Side-chain recognition between a minibinder and a wheat pentatricopeptide repeat protein

The starting design was a helical minibinder of 68 residues with no well-defined position on its target, a pentatricopeptide repeat-containing protein from Triticum aestivum. All structures described here, and all gains and losses in binding, were computed rather than measured.

Target sequence: MGVQPNTVVYHSLVQGLCTHGDLAKAKELVSEMMNKGIARPNIAFFSSIMGSLCNEGRVMEAHHIFDLVTDIGEKPDIIMFTMLIDGYCLVGKMDKACGVLDAMVSAGIEPNVVTYNLCF

Starting binder: SEELKRRYERFIEQSKQRVEDTKEKIAEASDSEELEKLRVDLDYLQKRLKFFEENPEAFEEMVEQQAQ

Computed backbone of the complex, before any changes:
């Protein structure tokens, strides 16, 4: 509701950079927003982009957005971890799926043992 | 195999439960930011469920790759 015109433009630019894979510039832009006191994108914003990328099989790009979220001080939730695990499993990168599972446990988020982990 | 079929059925049932749980959270949510996130989650979970319901062999292949 209190979205400024500059906020809308910045969010559109961050989304475009994320979906085109220019994550270095996306991170720089988010940092600029924080320095200027502009409302930065929330976790739902990044989750939506990650979901779209995973649905396209672009799991590594979604993973980079996941890392961006943690770099800006947000805590990924169980659904964001699940997106990556599912994505890596579906593209056959099981070592990366296991790595994300380990990170999930290390972050104190207990996997829903059965639902998403039938591949375990 | 029978074990694989049992794993698939459990996976589907649990995926359906996750969708329903998320819908219940949406109905109870009063915070707009929480609601925004829950709707993103629901969209992802529904698409995931539909994919695996329509493509049970994708689940089978996923499980087979893990066993190797």
């Amino acid at each position: 509701m209190g979205v400024q015109p500059n906020t809308v433009v910045y969010h559109s630019l961050v989304q475009g950079l994320c979906t085109h894979g220019d994550l270095a510039k996306a991170k720089e832009l988010v940092s600029e927003m924080m320095n200027k006191g502009i409302a930065r994108p929330n976790i739902a914003f990044f989750s939506s982009i990650m979901g779209s990328l995973c649905n396209e099989g672009r799991v590594m790009e979604a993973h980079h957005i996941f890392d961006l979220v943690t770099d800006i001080g947000e805590k990924p939730d169980i659904i964001m971890f699940t997106m990556l695990i599912d994505g890596y499993c579906l593209v056959g990168k099981m070592d990366k799926a296991c790595g994300v599972l380990d990170a999930m446990v290390s972050a104190g988020i207990e996997p829903n043992v059965v639902t998403y982990n039938l591949c375990f | 195999s029978e074990e694989l079929k049992r794993r698939y059925e459990r996976f589907i049932e649990q995926s359906k439960q996750r969708v329903e749980d998320t819908k219940e959270k949406i109905a109870e949510a009063s915070d707009s930011e929480e609601l925004e996130k829950l709707r993103v989650d629901l969209d992802y979970l529904q698409k995931r469920l539909k994919f695996f319901e329509e493509n049970p062999e994708a689940f089978e292949e996923m499980v087979e790759q893990q066993a190797q």

Each variant was built on, and compared with, the best design up to that point, called the reference. Substitutions always refer to the binder.

In the computational screen, Q14Y, K37E and Q65P, one in each of the binder's three helices, were together predicted to weaken binding. Like the starting design, the variant could not be placed reliably, so contacts offered no explanation. Proline generally disrupts a helix, but its effect could not be separated from the others.

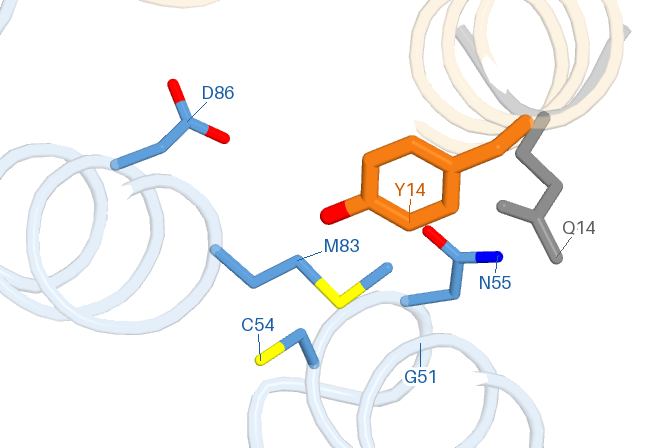
Q14Y near target Gly51, Cys54, Asn55, Met83 and Asp86, with the old binder laid onto the new pose; the old side chain is gray, the new one orange and the target's residues blue. These views use one predicted model apiece and draw its polar contacts as dashes; the text goes by what most predictions agree on, which may be fewer bonds.

In the variant combining F11V and R18P in the first helix with R48Y in the second, the modelled interaction was weakened. Again no dependable pose emerged, leaving the cause open, and the starting design remained the reference.

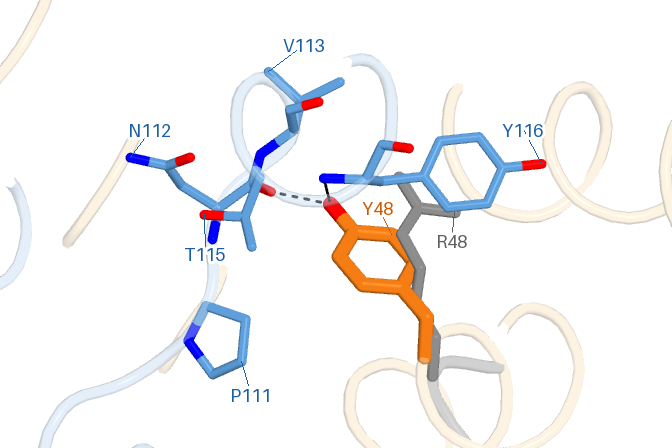
R48Y near target Pro111, Asn112, Val113, Thr115 and Tyr116, with the old binder laid onto the new pose.

According to the structural model, D41Y in the second helix increased binding. The binder now took up a defined position, with Tyr41 resting against the target's Ile79 and Met83. An aromatic ring can cover such nonpolar side chains, whereas a short, charged aspartate is costly to bury, which probably explained the gain. This variant became the reference.

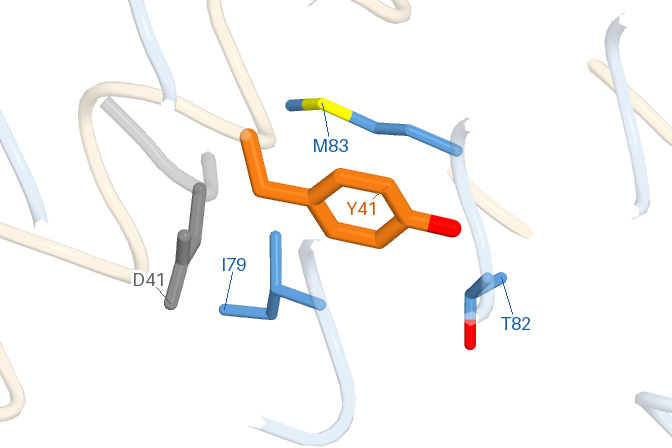
D41Y with target Ile79, Thr82 and Met83.

The K37Q variant was predicted to engage the target far more strongly than the reference did. Lys37, one helical turn from Tyr41, had touched the target's Ile43 and formed a salt bridge with its Asp77. Gln37 instead hydrogen-bonded to both Ser47 and Asp77 and packed against Asp77 and Ile79. An amide can both donate and accept hydrogen bonds, and this fit apparently outweighed the lost charge pair. Gln37 joined Tyr41 in the new reference.

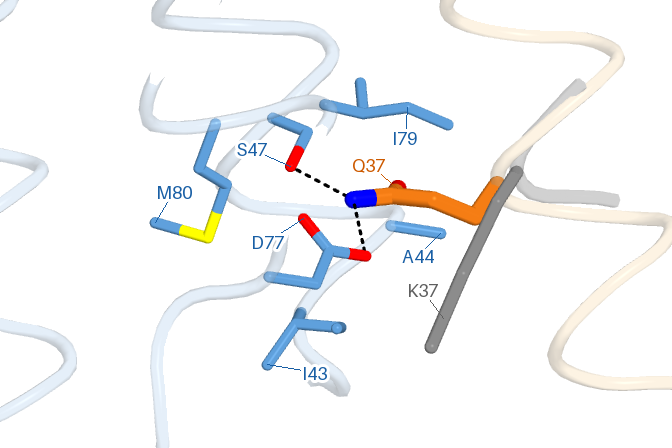
K37Q with target Ile43, Ala44, Ser47, Asp77, Ile79 and Met80.

Introducing Y41S greatly decreased the computed affinity. In the reference, the tyrosine lay across the target's Ile79, Thr82 and Met83; with serine, the binder no longer had a settled position. Serine retained a hydroxyl but no ring, so this result and the earlier one with aspartate both pointed to a need for broad nonpolar surface.

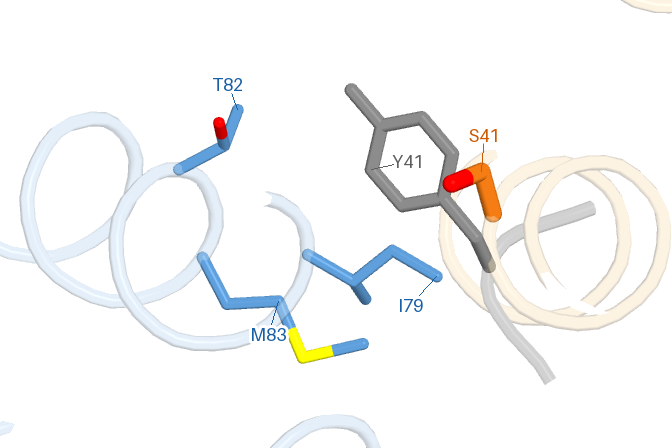
Y41S with target Ile79, Thr82 and Met83.

The screen predicted that L38W, in the second helix, would weaken binding greatly. Leu38 had only grazed the target's Ile79, whereas tryptophan packed against it. Elsewhere, binder residues Arg18, Gln37 and Tyr44 gained contacts with Leu118, Ala44 and Cys54, respectively, while Val40, Arg48 and Gln66 lost theirs with Ala44, Asp86 and Met94. The local gain may therefore have come at the price of a shifted interface.

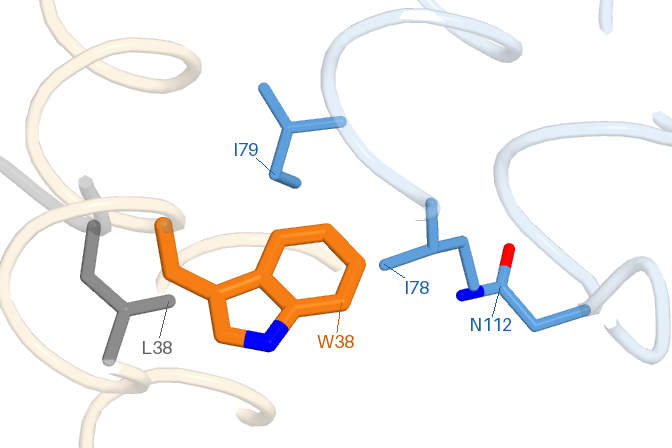
L38W with target Ile78, Ile79 and Asn112.

In the variant carrying E36R, Q37N and R48D, all in the second helix, the predicted interaction was much weaker. No reliable pose remained. In the reference, Glu36 had hydrogen-bonded to the target's Asn42 and packed on its Ala44, and Arg48 had lain against its Asp86. Reversing both charges, which could set an aspartate against Asp86, and shortening the amide at position 37 were all plausible causes.

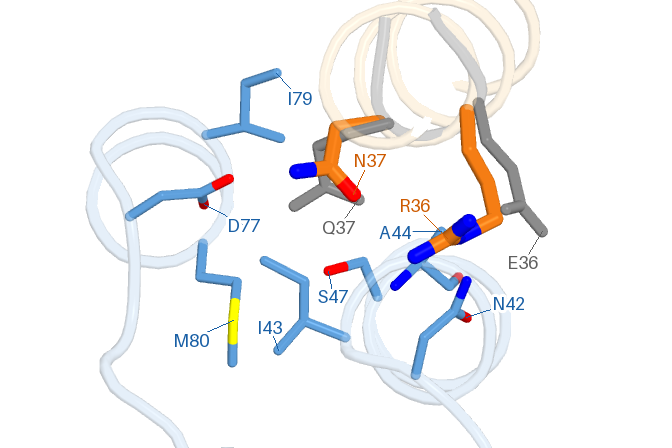
Q37N and E36R near target Asn42, Ile43, Ala44, Ser47, Asp77, Ile79 and Met80, with the variant laid onto the earlier design's pose.

According to the model, R18I, L38F and R48I together decreased binding sharply. The binder's position again became uncertain. Arg18, in the first helix, had formed a salt bridge with the target's Asp86 and packed on its Val114. This variant thus removed both arginines beside that carboxylate, a likely cost, although the change at position 38 could also have contributed.

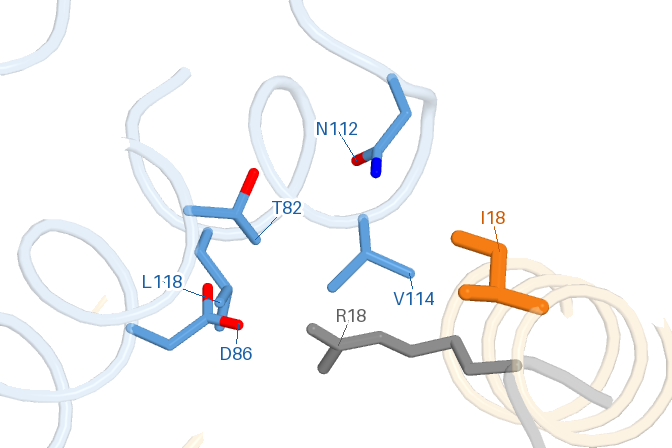
R18I with target Thr82, Asp86, Asn112, Val114 and Leu118.

The variant with L38F, K47A and F52Y, all in the second helix, engaged the target far less strongly than the reference in the calculations. Phe38 packed on the target's Ile79, and Ala47, like the lysine before it, only brushed the target's Asn55. Tyr52 failed to maintain the contact that Phe52 had made with Leu90. The binder's Arg18 gained Leu118, but its Tyr41 lost Met83. Reduced nonpolar packing may have mattered, though no single substitution could be blamed.

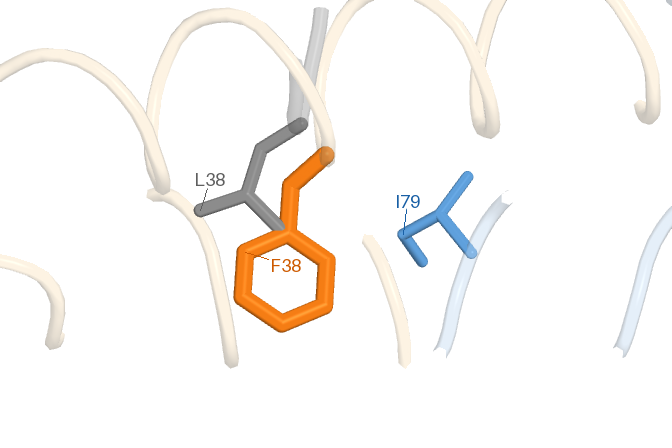
L38F with target Ile79.

Introducing Q37V greatly lowered the predicted affinity. Valine packed on the target's Ala44 and Ile79 but could not make glutamine's hydrogen bonds to Ser47 and Asp77. Farther along the helix, a backbone hydrogen bond between the binder's Tyr44 and the target's Asn55 also disappeared. Nonpolar contact seemed a poor exchange for satisfying the polar groups of this site.

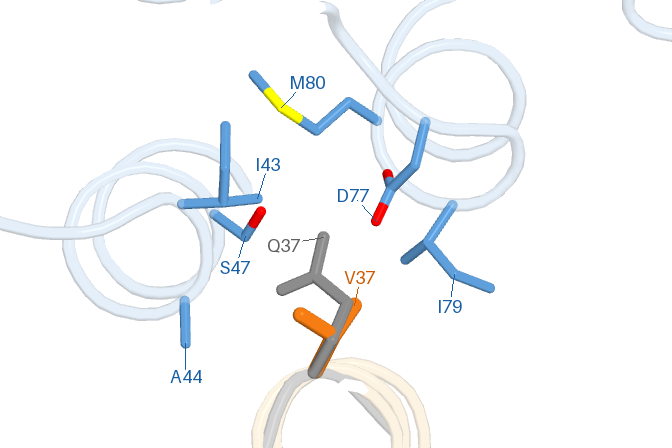
Q37V with target Ile43, Ala44, Ser47, Asp77, Ile79 and Met80.

In the screen, the combination of R18K, L38I and Q65M was predicted to weaken binding severely. Lys18 kept the positive charge but not the salt bridge to the target's Asp86, and only skimmed Val114, Asn117 and Leu118. Ile38 made no lasting target contact. Met65 packed on Val91, where glutamine had lightly touched Val91 and Gly92, and the binder's Gln37 gained Ala44. The missing salt bridge was a plausible cause, but it was not isolated.

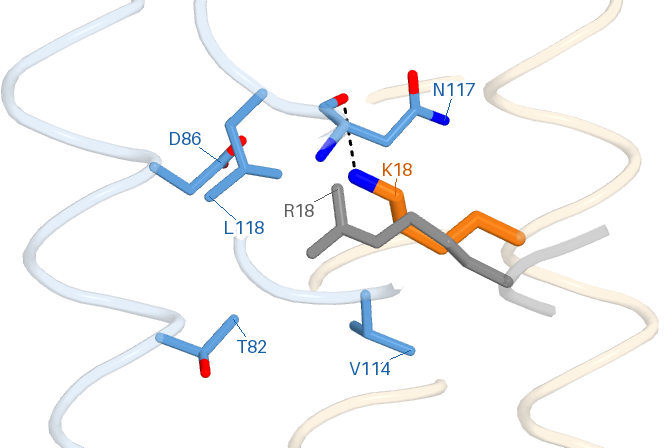
R18K with target Thr82, Asp86, Val114, Asn117 and Leu118.

In the Q37Y variant, the computed interaction was greatly weakened. The binder could no longer be placed with confidence. Although tyrosine can form hydrogen bonds, its rigid ring probably could not present the hydroxyl where glutamine's amide had met the target's Ser47 and Asp77. The site appeared to require a particular geometry as well as polarity.

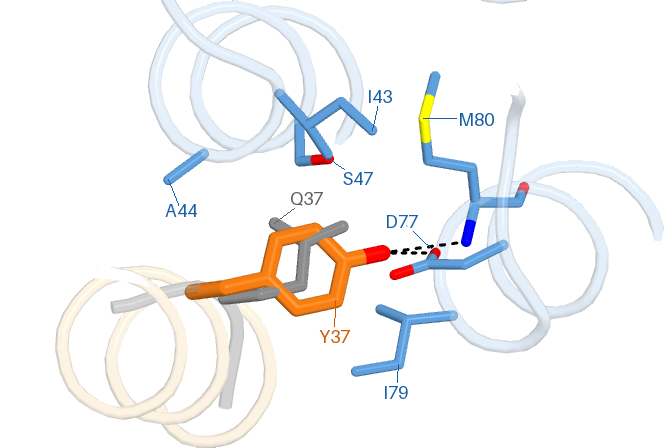
Q37Y with target Ile43, Ala44, Ser47, Asp77, Ile79 and Met80.

The structural model indicated that Y44F, in the second helix, decreased binding by a large margin. Phenylalanine preserved the packing on the target's Gly51, Asn55, Met83 and Asp86 and the backbone hydrogen bond to Asn55, but lost the hydrogen bond to Asp86. The binder's Val40 and Arg48 also lost contact with Ala44 and Asp86, respectively, while Gln37 gained Ala44. Since only a hydroxyl had been removed, its bond to Asp86 probably helped hold the helix in place.

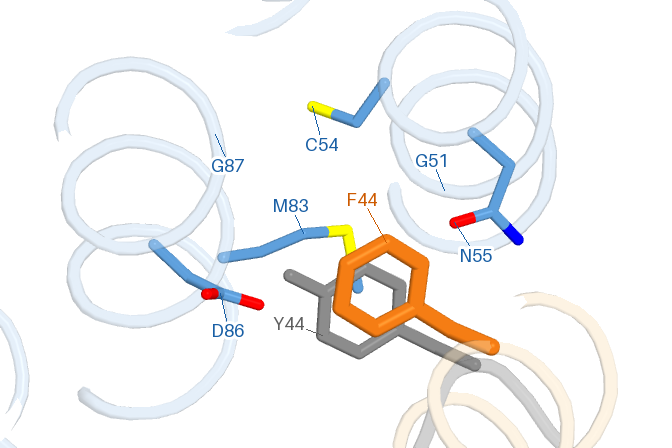
Y44F with target Gly51, Cys54, Asn55, Met83, Asp86 and Gly87.

The variant bearing L38F alone was predicted to engage the target much less strongly than the reference did. As with tryptophan, the ring packed on the target's Ile79, the binder's Arg18 and Gln37 gained Leu118 and Ala44, and its Arg48 and Gln66 lost Asp86 and Met94. The recurrence suggested that both rings disturbed the pose in a similar way. It also showed that L38F could have accounted for much of the decline in the earlier combinations containing it.

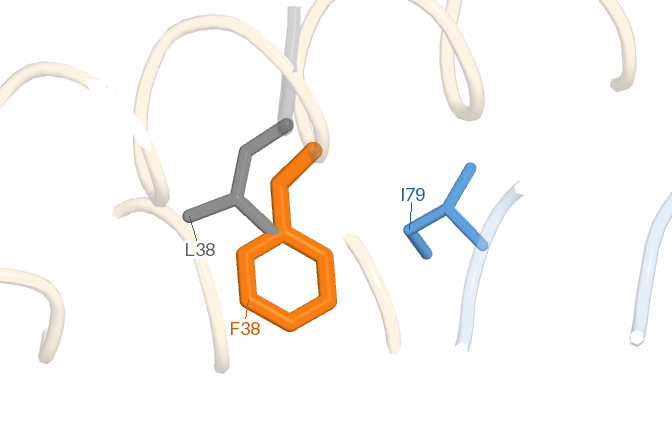
L38F on its own, with target Ile79.

Introducing V40M into the second helix greatly reduced the modelled affinity. Val40 had nestled against the target's Ala44, Ser47 and Ser48, and methionine left the binder without a well-defined pose. Such small residues let a partner helix approach closely, so there was probably little room for a longer side chain.

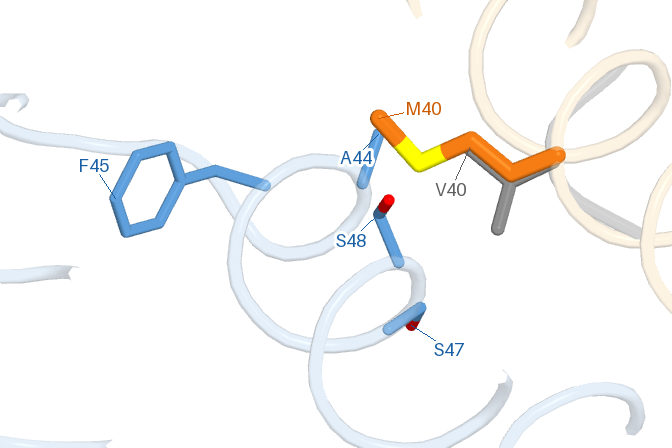
V40M near target Ala44, Phe45, Ser47 and Ser48, with the variant laid onto the earlier design's pose.

The screen predicted that Q14N, Q37D and R48W together would weaken binding greatly. No trustworthy pose was found. Gln14, in the first helix, had made only glancing contact with the target's Asn117. The other substitutions seemed likelier causes, since Asp37 would bring a negative charge toward the target's Asp77 and Trp48 would replace a positive one beside its Asp86.

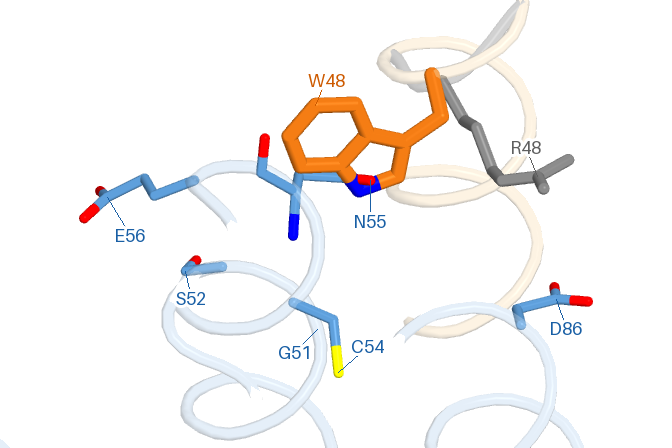
R48W near target Gly51, Ser52, Cys54, Asn55, Glu56 and Asp86, with the variant laid onto the earlier design's pose.

In the variant combining E24K, N55H and Q65R, the predicted interaction was strengthened. Binder positions 24, in the first helix, and 55, in a loop, made no persistent target contact before or after. In the third helix, Arg65 hydrogen-bonded to the backbone of the target's Leu90 and packed on Val91, which glutamine had only brushed. Arginine's reach and hydrogen-bond donors offered the most direct explanation, although the other substitutions might have acted through charge or folding. All three were carried into the new reference.

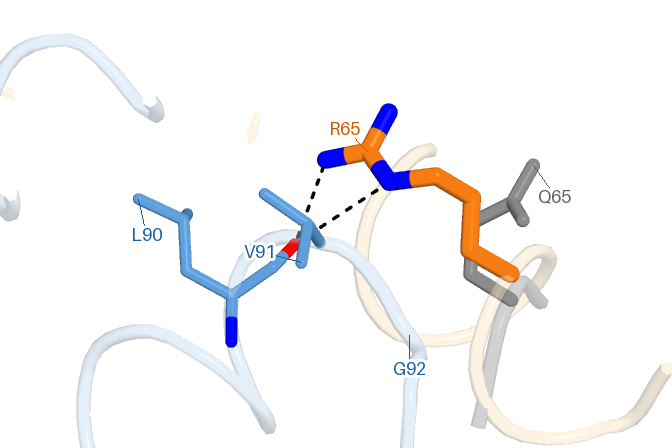
Q65R with target Leu90, Val91 and Gly92.

According to the model, L38S decreased binding substantially. Serine, like leucine, made only slight contact with the target's Ile79. The binder's Phe11 and Tyr41 gained packing on Leu90 and Thr82, respectively, while Arg65 lost its hydrogen bond to the Leu90 backbone. Direct contacts at position 38 did not explain why both larger and smaller residues fared poorly; leucine may have supported the binder's own helical packing.

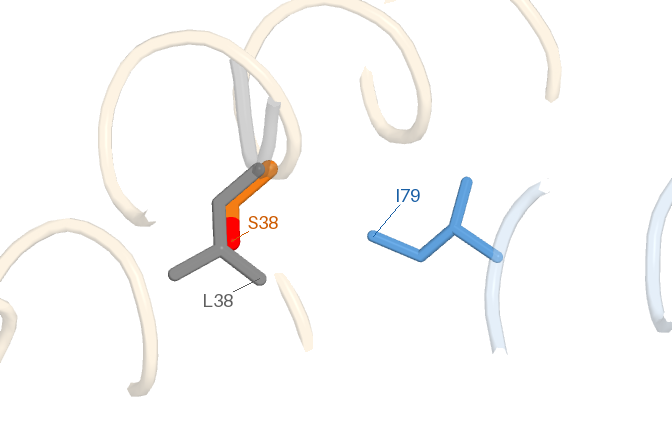
L38S with target Ile79.

The best design overall therefore carried E24K, K37Q, D41Y, N55H and Q65R. It had a confidently modelled interface and was predicted to bind far better than the starting design.

Final binder: SEELKRRYERFIEQSKQRVEDTKKKIAEASDSEELEQLRVYLDYLQKRLKFFEEHPEAFEEMVERQAQ

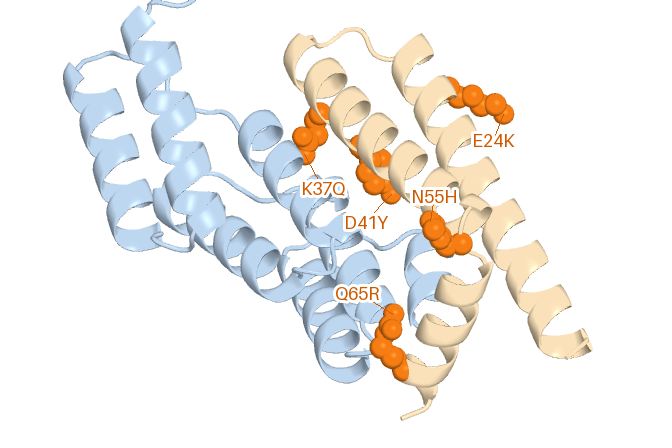
The whole final complex, with the target pale blue, the binder pale orange and the side chains that differ from the start as orange spheres.

For this target, the predictions favored an interface carried mainly by the binder's second helix. Single substitutions supported glutamine at position 37 for the target's Ser47 and Asp77, compact valine at 40 against Ala44, Ser47 and Ser48, an aromatic ring at 41 over Ile79 and Met83, and tyrosine at 44 with its hydroxyl bonded to Asp86. Leucine was preferred at 38 despite its marginal contact.

Less directly, the models favored Arg18 and Arg48 in salt bridges with the target's Asp86, Glu36 beside its Asn42, and Phe52 and Met62 on its Leu90. At that end of the site, the binder's Arg65 and Gln66 hydrogen-bonded to the backbone of Leu90 and Cys89, respectively. The predictions argued against small polar residues at 41, added length at 40, rings or serine at 38, and trading the hydrogen bonds of 37 or 44 for nonpolar contact alone. More tentatively, they disfavored acidic side chains facing the target's Asp77 or Asp86.